The target is a PilZ domain-containing protein from Herminiimonas sp., with this sequence: MSSEQRHSLRKALKANGRLVLDRAPPLEMRTINVASDGMAISSREPVVEGAHYRVHFDIVVDGTARHVAAGARVIFCVYAGQSEFKAGLCFIDLDPPSTAAIAGFLNH

The binder is an 89-residue minibinder, and it starts out as: SKKNKEVVEKVLELFKKYSEKVAGVGKEEFEKLKDELEKEVEEVYKKAGKSSEKIREMAEAFNRNKDELLDFVLNNRDMAEAYANSFLQ

Modelled complex:
Amino acid sequence: MSSEQRHSLRKALKANGRLVLDRAPPLEMRTINVASDGMAISSREPVVEGAHYRVHFDIVVDGTARHVAAGARVIFCVYAGQSEFKAGLCFIDLDPPSTAAIAGFLNH
Amino acid sequence: SKKNKEVVEKVLELFKKYSEKVAGVGKEEFEKLKDELEKEVEEVYKKAGKSSEKIREMAEAFNRNKDELLDFVLNNRDMAEAYANSFLQ
């Protein structure tokens, strides 16, 4: 097994975004960091572990805002005190534009 | 609490140790190492005086989505710390 695939770089990202689940209202969140295969977020409300959300957020690559939209599964969600919940997500689909945007962000 | 910080550091050291061990291993070895990590983490919480119920909750959480959870926590120290700390309530 190639060792390069298990060590995805993570880069801090402090952006506003949202999570969408079926017919529920969008859930506001802040990004904490992003990698090619997932991300960490914080939210004022808990997210459902194991659930599949659509995540939306922007990243800046070379001074240009790029939108990321992806399917993501919640790996875990923990209460972090002071009405903050932290969650880990893995991407379950990423279209080529979103993949390129994240890759560009991670390289710069 | 100082005791909680010590427990979290021990768990993070175990995550680091096993992140190095699982690199490049096959499926059978990965499953074996996963079970070993789970047992070592359980012992850290047991020595910290956590109840049998809390230890079982941790083991159940660990077994849900365990491959993806391991990949995430082994490669994300901030989230691994939050995860480990959540069992010290």
């Amino acid at each position: 097994m190639s060792s390069e695939q298990r060590h995805s770089l993570r880069k801090a990202l402090k952006a506003n975004g949202r999570l969408v689940l079926d017919r529920a209202p969008p859930l506001e969140m802040r990004t904490i960091n992003v990698a090619s295969d997932g991300m960490a977020i914080s939210s004022r409300e808990p997210v459902v572990e194991g659930a599949h959300y659509r995540v939306h957020f922007d990243i800046v690559v070379d001074g240009t805002a790029r939108h990321v939209a992806a399917g993501a599964r919640v790996i875990f969600c923990v209460y972090a005190g002071q009405s903050e919940f932290k969650a880990g997500l893995c991407f379950i689909d990423l279209d080529p534009p979103s993949t390129a945007a994240i890759a560009g962000f991670l390289n710069h | 609490s100082k005791k909680n910080k010590e427990v979290v550091e021990k768990v993070l050291e175990l995550f680091k140790k096993y992140s190095e061990k699982v690199a490049g291993v096959g499926k059978e070895e990965f499953e074996k190492l996963k079970d070993e990590l789970e047992k070592e983490v359980e012992e850290v919480y047991k020595k910290a005086g956590k109840s049998s119920e809390k230890i079982r909750e941790m083991a159940e959480a660990f077994n849900r989505n365990k491959d993806e959870l391991l990949d995430f926590v082994l490669n994300n120290r901030d989230m691994a710390e939050a995860y480990a700390n959540s069992f010290l309530q």

The site is a face of strands bearing the target's Met39, Ala40, Ile75, Phe76 and Val78, bordered by charged residues including Arg6, Arg10, Glu49, Arg73 and Lys86. The binder meets it mainly with helices 4 and 5. Every structure and binding effect here is computed, not measured. We compare each variant with the template, meaning the best design so far.

We begin with Tyr83→Lys in helix 5, and predicted affinity falls relative to the template. The tyrosine packs against the target's Phe76, whereas with lysine the binder finds no reliable pose. A flexible, charged chain is probably a poor substitute for a ring on this nonpolar surface, so tyrosine stays.

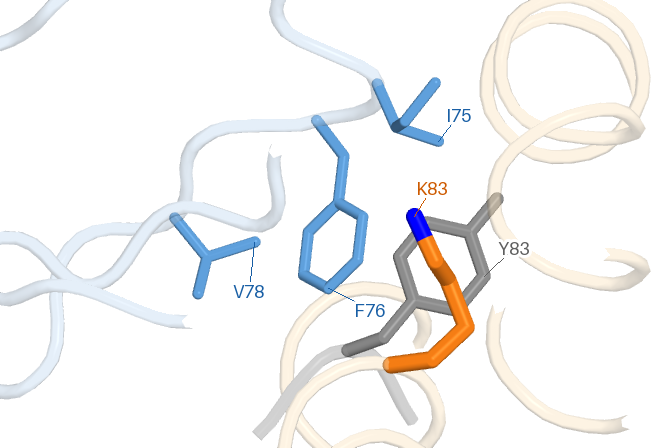
Tyr83→Lys, overlaid on the earlier pose near the target's Ile75, Phe76 and Val78, with the old side chain gray, the new one orange and target residues blue. The close-ups each come from a single predicted structure, whose polar contacts are dashed; the text follows the consensus of the predictions, so the two can differ.

Applied to the template, Val73→Leu in helix 4 is predicted to favor binding. Valine only grazes the target's Phe76, and the longer leucine packs against it. That extra nonpolar contact plausibly outweighs a lost hydrogen bond from the binder's Asn65 to the target's Arg73. This variant becomes the template.

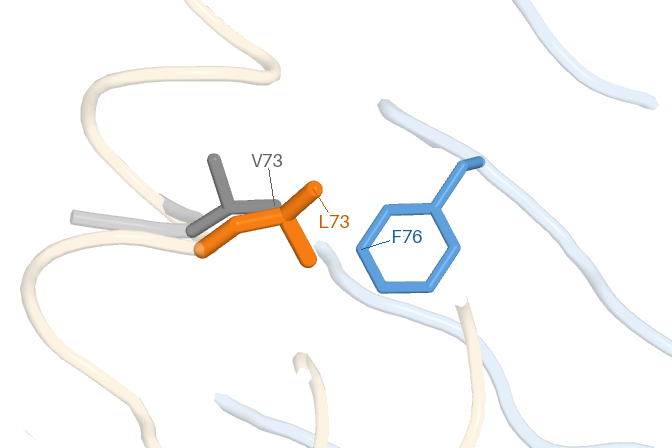
Val73→Leu beside the target's Phe76.

If we make Asn76→Tyr, in the loop between helices 4 and 5, the modelled binding is compromised. Asparagine rests against the target's Arg10 and hydrogen-bonds to its Asn33. With tyrosine no convincing pose emerges, perhaps because the ring is too large for this polar spot. We keep the template.

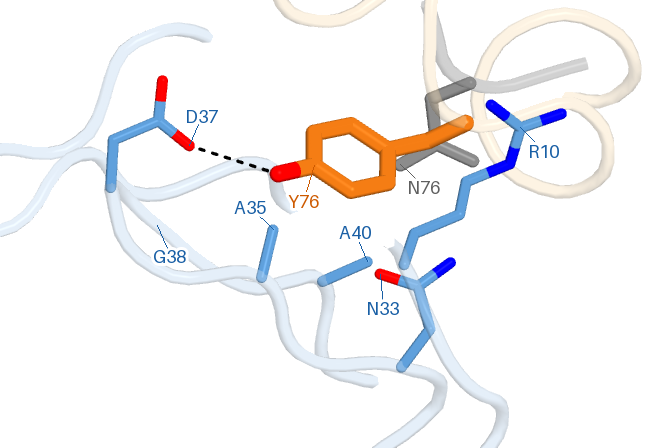
Asn76→Tyr among the target's Arg10, Asn33, Asp37 and Ala40.

The variant pairing Glu68→Arg in helix 4 with Asp78→Asn in helix 5 is predicted to perform worse than the template. Position 68 gives up its salt bridge with the target's Arg73, pairs with Asp37 instead, and packs on Ile75 and Cys90. The binder's Asn65 loses a hydrogen bond to the backbone of target Ile75, while neither residue at position 78 makes a lasting contact. We cannot separate the two substitutions, and neither is kept.

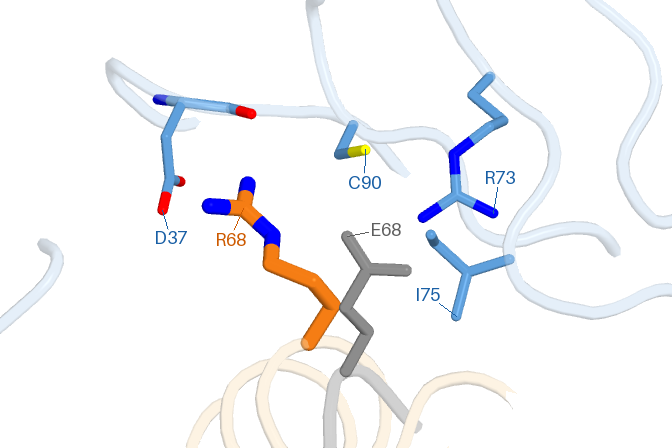
Glu68→Arg with the target's Asp37, Arg73, Ile75 and Cys90.

With Leu73→Tyr, computed affinity drops sharply. Leucine lies against the target's Phe76, but the tyrosine variant has no dependable pose. Taken with valine, this suggests that a medium aliphatic chain fits here and a large ring with a polar tip does not. Leucine stays.

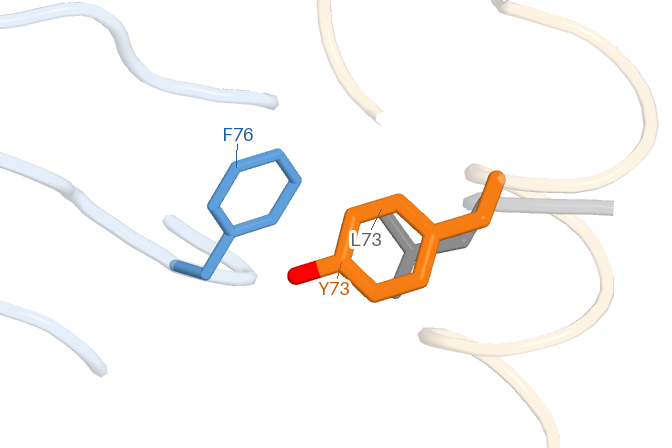
Leu73→Tyr next to the target's Phe76.

Leu69→Phe, also in helix 4, disfavors binding in the prediction. Both side chains pack on the target's Ile75 and Phe76, so the ring finds no new partner. The binder's Asp71 gains contact with target His7, but its Asn65 loses the bond to Ile75 and its Tyr83 leaves Phe76. The added bulk may unsettle the fit, and we retain leucine.

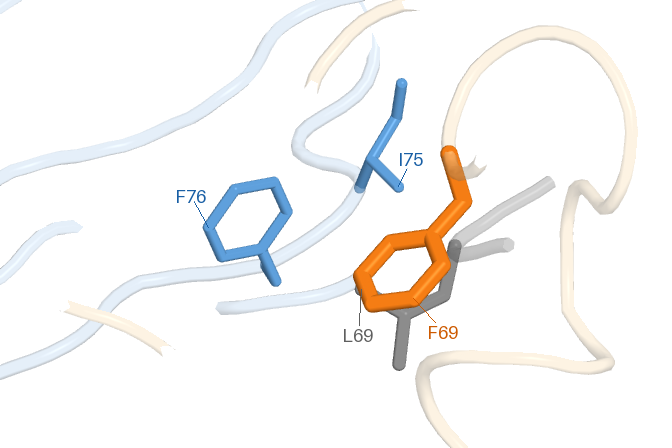
Leu69→Phe against the target's Ile75 and Phe76.

Make Lys27→Asp in helix 2, and binding is expected to improve greatly. Lysine has no stable partner, while aspartate packs against the target's Arg6 and forms a salt bridge with it. The binder's Asn75 also gains a backbone hydrogen bond with target Arg10, and its Gln89 packs on target Tyr79. Opposite charges may help, although the contacts cannot tell us which change matters most. This is our new template.

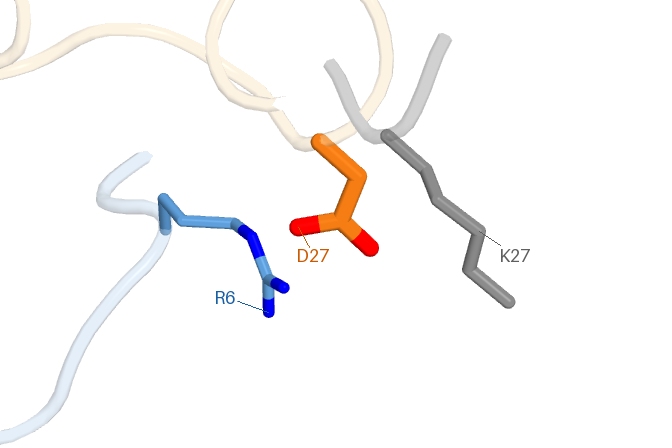
Lys27→Asp by the target's Arg6, with the old binder overlaid on the new pose.

The variant carrying Asn76→Asp and Asp78→Glu performs better than the template in the prediction. The binder's Asp76 keeps the contacts with target Arg10 and Asn33, now placing a negative charge by the arginine. Glu78, longer than the aspartate it replaces, reaches the target's Ile32 and forms a salt bridge with Lys86.

The surroundings shift too. The binder's Val25 gains a backbone hydrogen bond with target Arg6, and its Asn65 engages target Arg73 and Ile75, while its Leu73, Asn75 and Tyr83 lose contacts with target Phe76, Arg10 and Val78, respectively. Either substitution could be responsible for the improvement, and both enter the template.

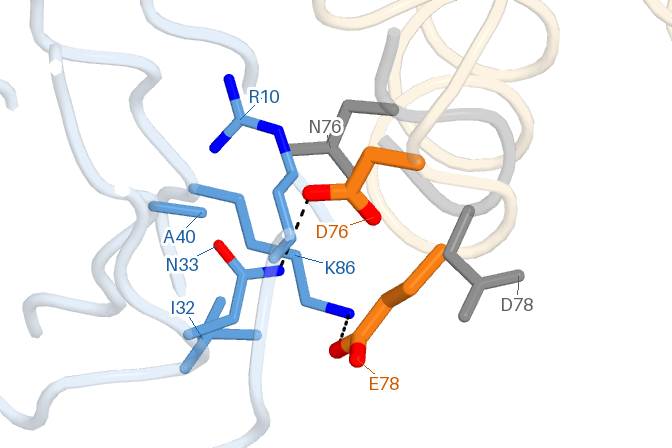
Asn76→Asp and Asp78→Glu with the target's Arg10, Ile32, Asn33 and Lys86.

With Phe72→Leu in helix 4, predicted affinity is far lower. Phenylalanine sits at the heart of the site, touching the target's Arg10, Met39, Ala40, Ile75, Phe76, Gly88 and Leu89. Leucine retains only Arg10 and Phe76, although the binder's Leu69 picks up Ile75. The smaller side chain apparently leaves this hollow underfilled, so the ring stays.

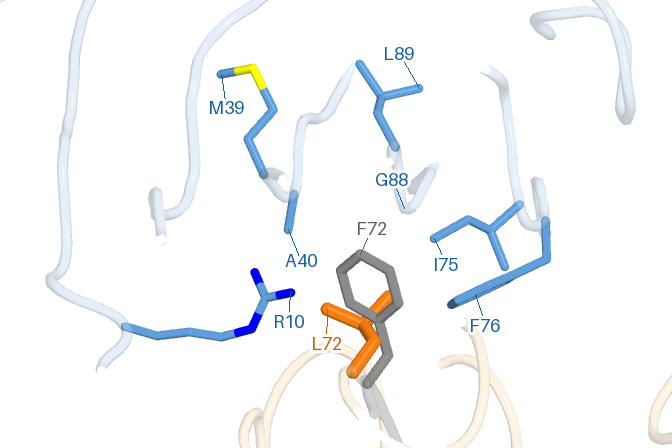
Phe72→Leu amid the target's Arg10, Met39, Ala40, Ile75, Phe76, Gly88 and Leu89.

Applied to the template, Glu68→Phe strongly disfavors modelled binding. The ring keeps contact with the target's Ile75 and adds Asp37 and Cys90, but cannot form the salt bridge with Arg73. The binder's Arg64, Asp71 and Asn75 also lose their polar links to target Glu49, Arg10 and His7. A bulky nonpolar group may disturb this charged rim, and we discard it.

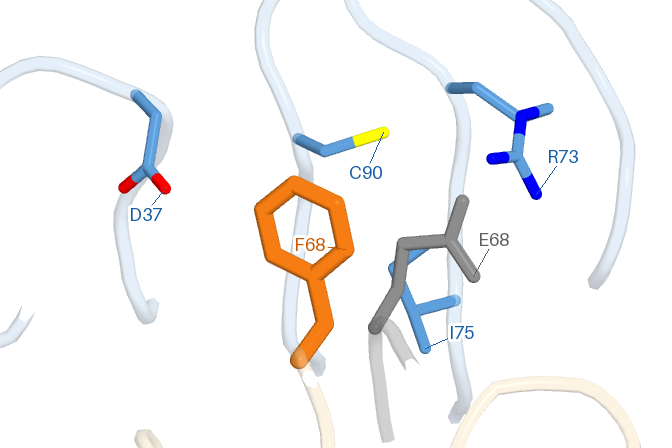
Glu68→Phe with the target's Asp37, Arg73, Ile75 and Cys90.

If we introduce Arg64→Tyr in helix 3, binding is predicted to suffer. Arginine forms a salt bridge with the target's Glu49, whereas tyrosine merely brushes Gly50. The likely cost is a charge pair lost with little packing in return. Arginine remains.

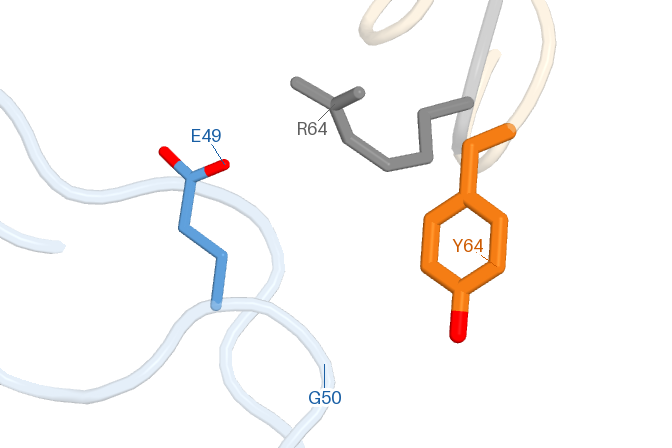
Arg64→Tyr near the target's Glu49 and Gly50.

The Val22→Ala variant, in helix 1, is computed to perform on par with the template. Valine's backbone hydrogen bond with the target's Arg6 disappears, and alanine makes no persistent contact. That peripheral bond seems dispensable, but with nothing gained, the template stands.

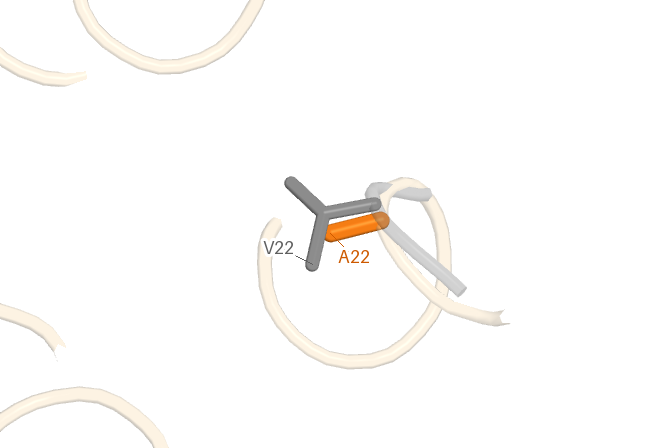
Val22→Ala, with no target residue close enough to be drawn.

With Met79→Phe in helix 5, expected affinity falls steeply. Methionine packs on the target's Ala40, Phe76, Lys86 and Ala87, and phenylalanine trades Ala40 and Lys86 for Gly88. The binder's Phe72 also loses target Phe76, which its Ala61 now touches. A rigid ring probably cannot follow the surface as methionine does, so methionine stays.

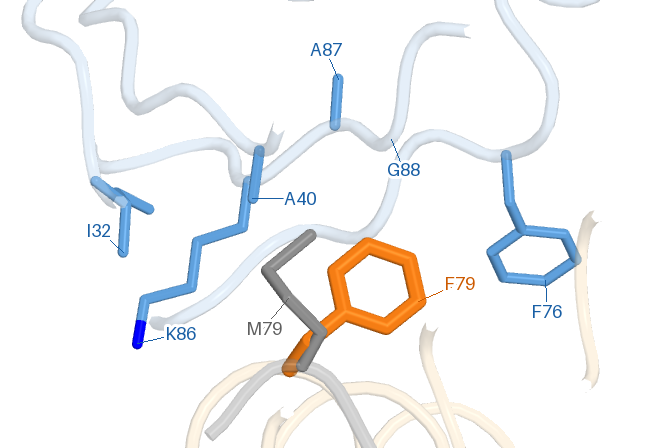
Met79→Phe among the target's Ala40, Phe76, Lys86, Ala87 and Gly88.

Phe30→Tyr in helix 2 is predicted to be binding-neutral. Either ring packs on the target's Arg6, and the binder's Asp71 gains a hydrogen bond to target His7 with no clear benefit. The hydroxyl appears to be tolerated, and we leave the template alone.

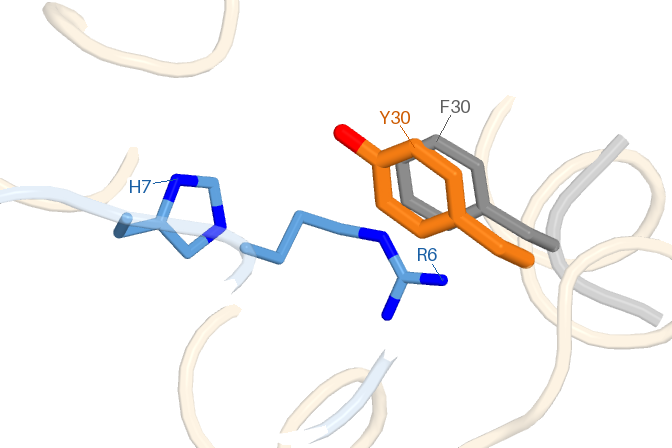
Phe30→Tyr beside the target's Arg6 and His7.

If we make Glu68→Lys, modelled binding is essentially untouched. Lysine still packs on the target's Ile75, but the salt bridge with Arg73 goes, as does the one between binder Asp71 and target Arg10. Negative charge is therefore not essential here. Arginine and phenylalanine both reached toward the target's Asp37 and Cys90 in poorer variants, so shape may matter more. We keep glutamate.

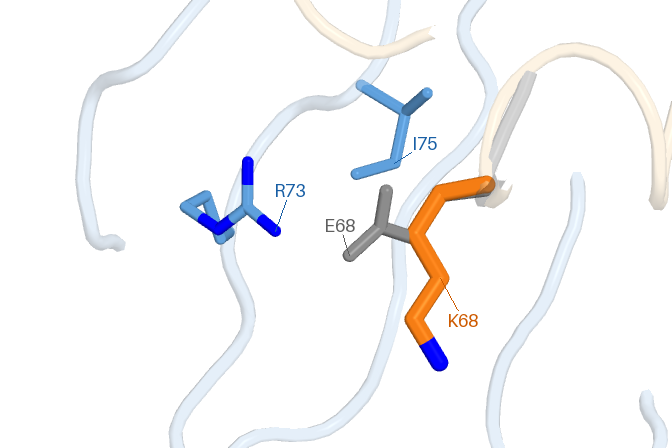
Glu68→Lys with the target's Arg73 and Ile75.

The variant combining Val22→Ala and Glu78→Ser does worse than the template in the prediction. Position 22 moves its backbone hydrogen bond from the target's Arg6 to Ser3. Serine hydrogen-bonds to the target's Lys86 but loses the salt bridge and the packing on Ile32, and binder Asn75 loses its bond to target His7. Since Val22→Ala alone is neutral, serine is the likelier cause. Neither is kept.

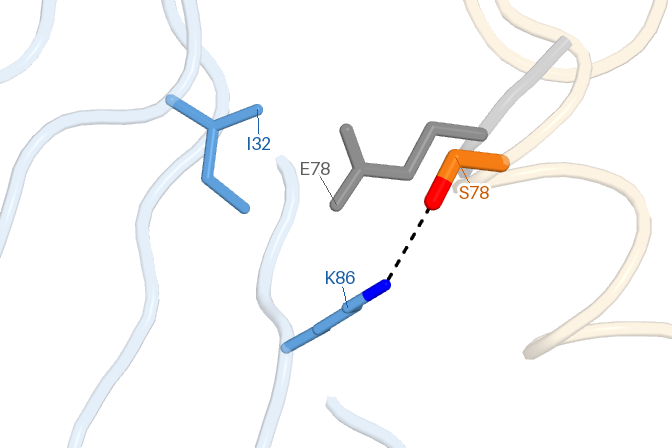
Glu78→Ser near the target's Ile32 and Lys86.

With the reversion Asp27→Lys, predicted affinity roughly matches the template. By now aspartate only skims the target's Arg6, and lysine holds no contact at all. The binder's Asp71 and Asn75 lose their links to target Arg10 and His7 at no evident cost. The earlier large gain thus seems to depend on context, and the contacts do not fully explain it. Aspartate stays.

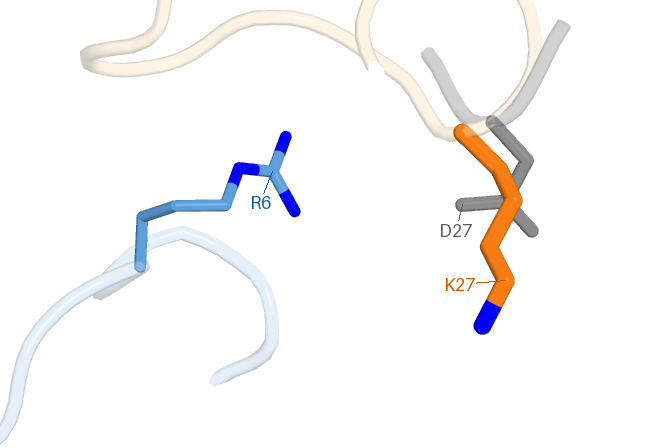
Asp27→Lys by the target's Arg6.

Applied together, Asp76→Thr and Tyr83→Phe are predicted to disfavor binding heavily. Threonine keeps the hydrogen bond to the target's Asn33 but loses Arg10. Phenylalanine leaves the target's Phe76 and only grazes Val78, and the binder's Glu78 comes close to the like-charged target Glu84. Any of these could contribute, so we cannot blame one substitution, and we drop both.

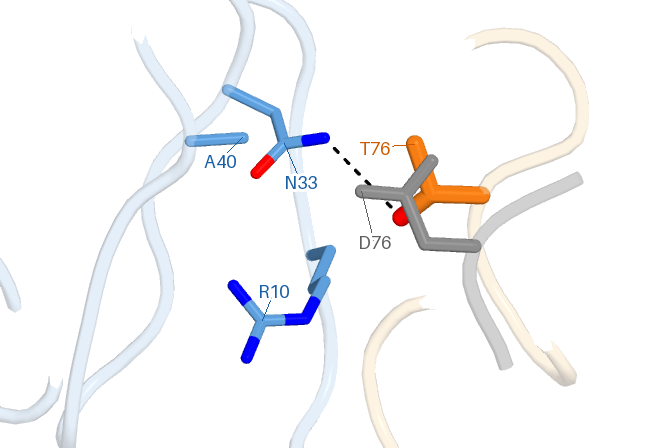
Asp76→Thr with the target's Arg10, Asn33 and Ala40.

If we combine Phe30→Tyr with Ala82→Met in helix 5, binding is expected to be badly compromised. Position 30 still packs on the target's Arg6. Alanine lightly touches the target's Val78 and Lys86, while methionine packs on Val78 and Ala80. The binder's Glu68 gains contact with target Cys90, but its Arg64 loses the salt bridge with Glu49. Because Phe30→Tyr alone is neutral, methionine is the main suspect, perhaps by wedging the binder out of position. The template is unchanged.

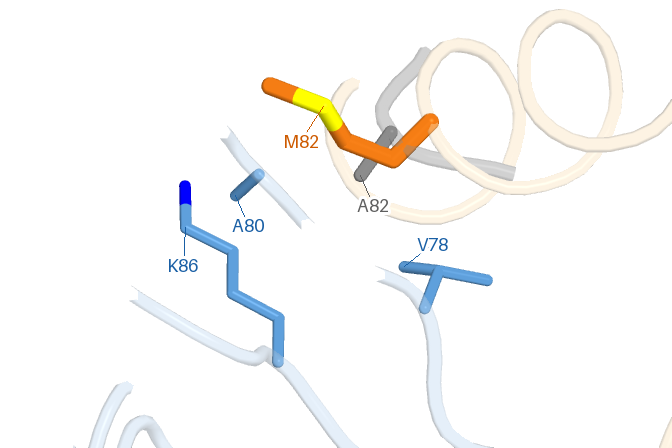
Ala82→Met near the target's Val78, Ala80 and Lys86.

The best design overall carries Lys27→Asp, Val73→Leu, Asn76→Asp and Asp78→Glu. It is predicted to bind far better than the starting design, with a confidently modelled interface.

Its sequence is: SKKNKEVVEKVLELFKKYSEKVAGVGDEEFEKLKDELEKEVEEVYKKAGKSSEKIREMAEAFNRNKDELLDFLLNDREMAEAYANSFLQ

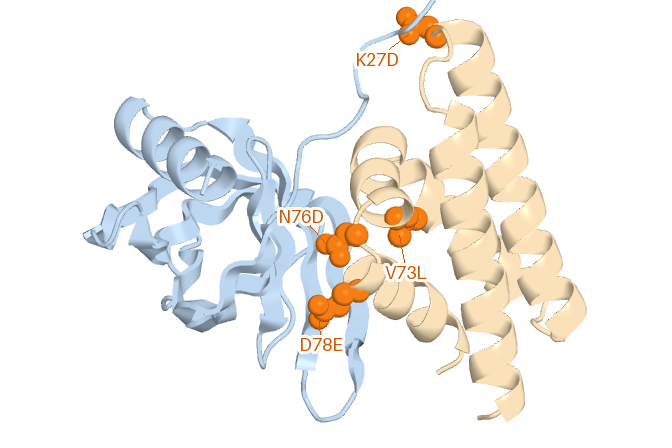
The final complex, with the target pale blue, the binder pale orange and the side chains that differ from the start as orange spheres.

So what does this target want? The predictions favor a closely fitted nonpolar core around its Phe76. On the binder, that means phenylalanine at 72 to fill the central hollow, flexible methionine at 79, leucine at 69 and tyrosine at 83. Leucine is also preferred at 73, although its direct contact does not persist in the final design, and position 82 probably needs to stay small.

Around that core, the predictions favor charges that complement the target: binder Arg64 facing Glu49, Asp76 by Arg10 and Asn33, and Glu78 reaching Lys86, with those two acids gaining only as a tested pair. Aspartate at 27, near target Arg6, helps greatly when introduced but is dispensable later. Position 68 accepts glutamate or lysine, 30 accepts phenylalanine or tyrosine, and 22 accepts valine or alanine.

The predictions argue against shrinking the binder's Phe72, putting lysine at 83, or introducing aromatic rings at 64, 68, 69, 73, 76 or 79. On this surface, a larger side chain can make new contacts and still lower the predicted affinity.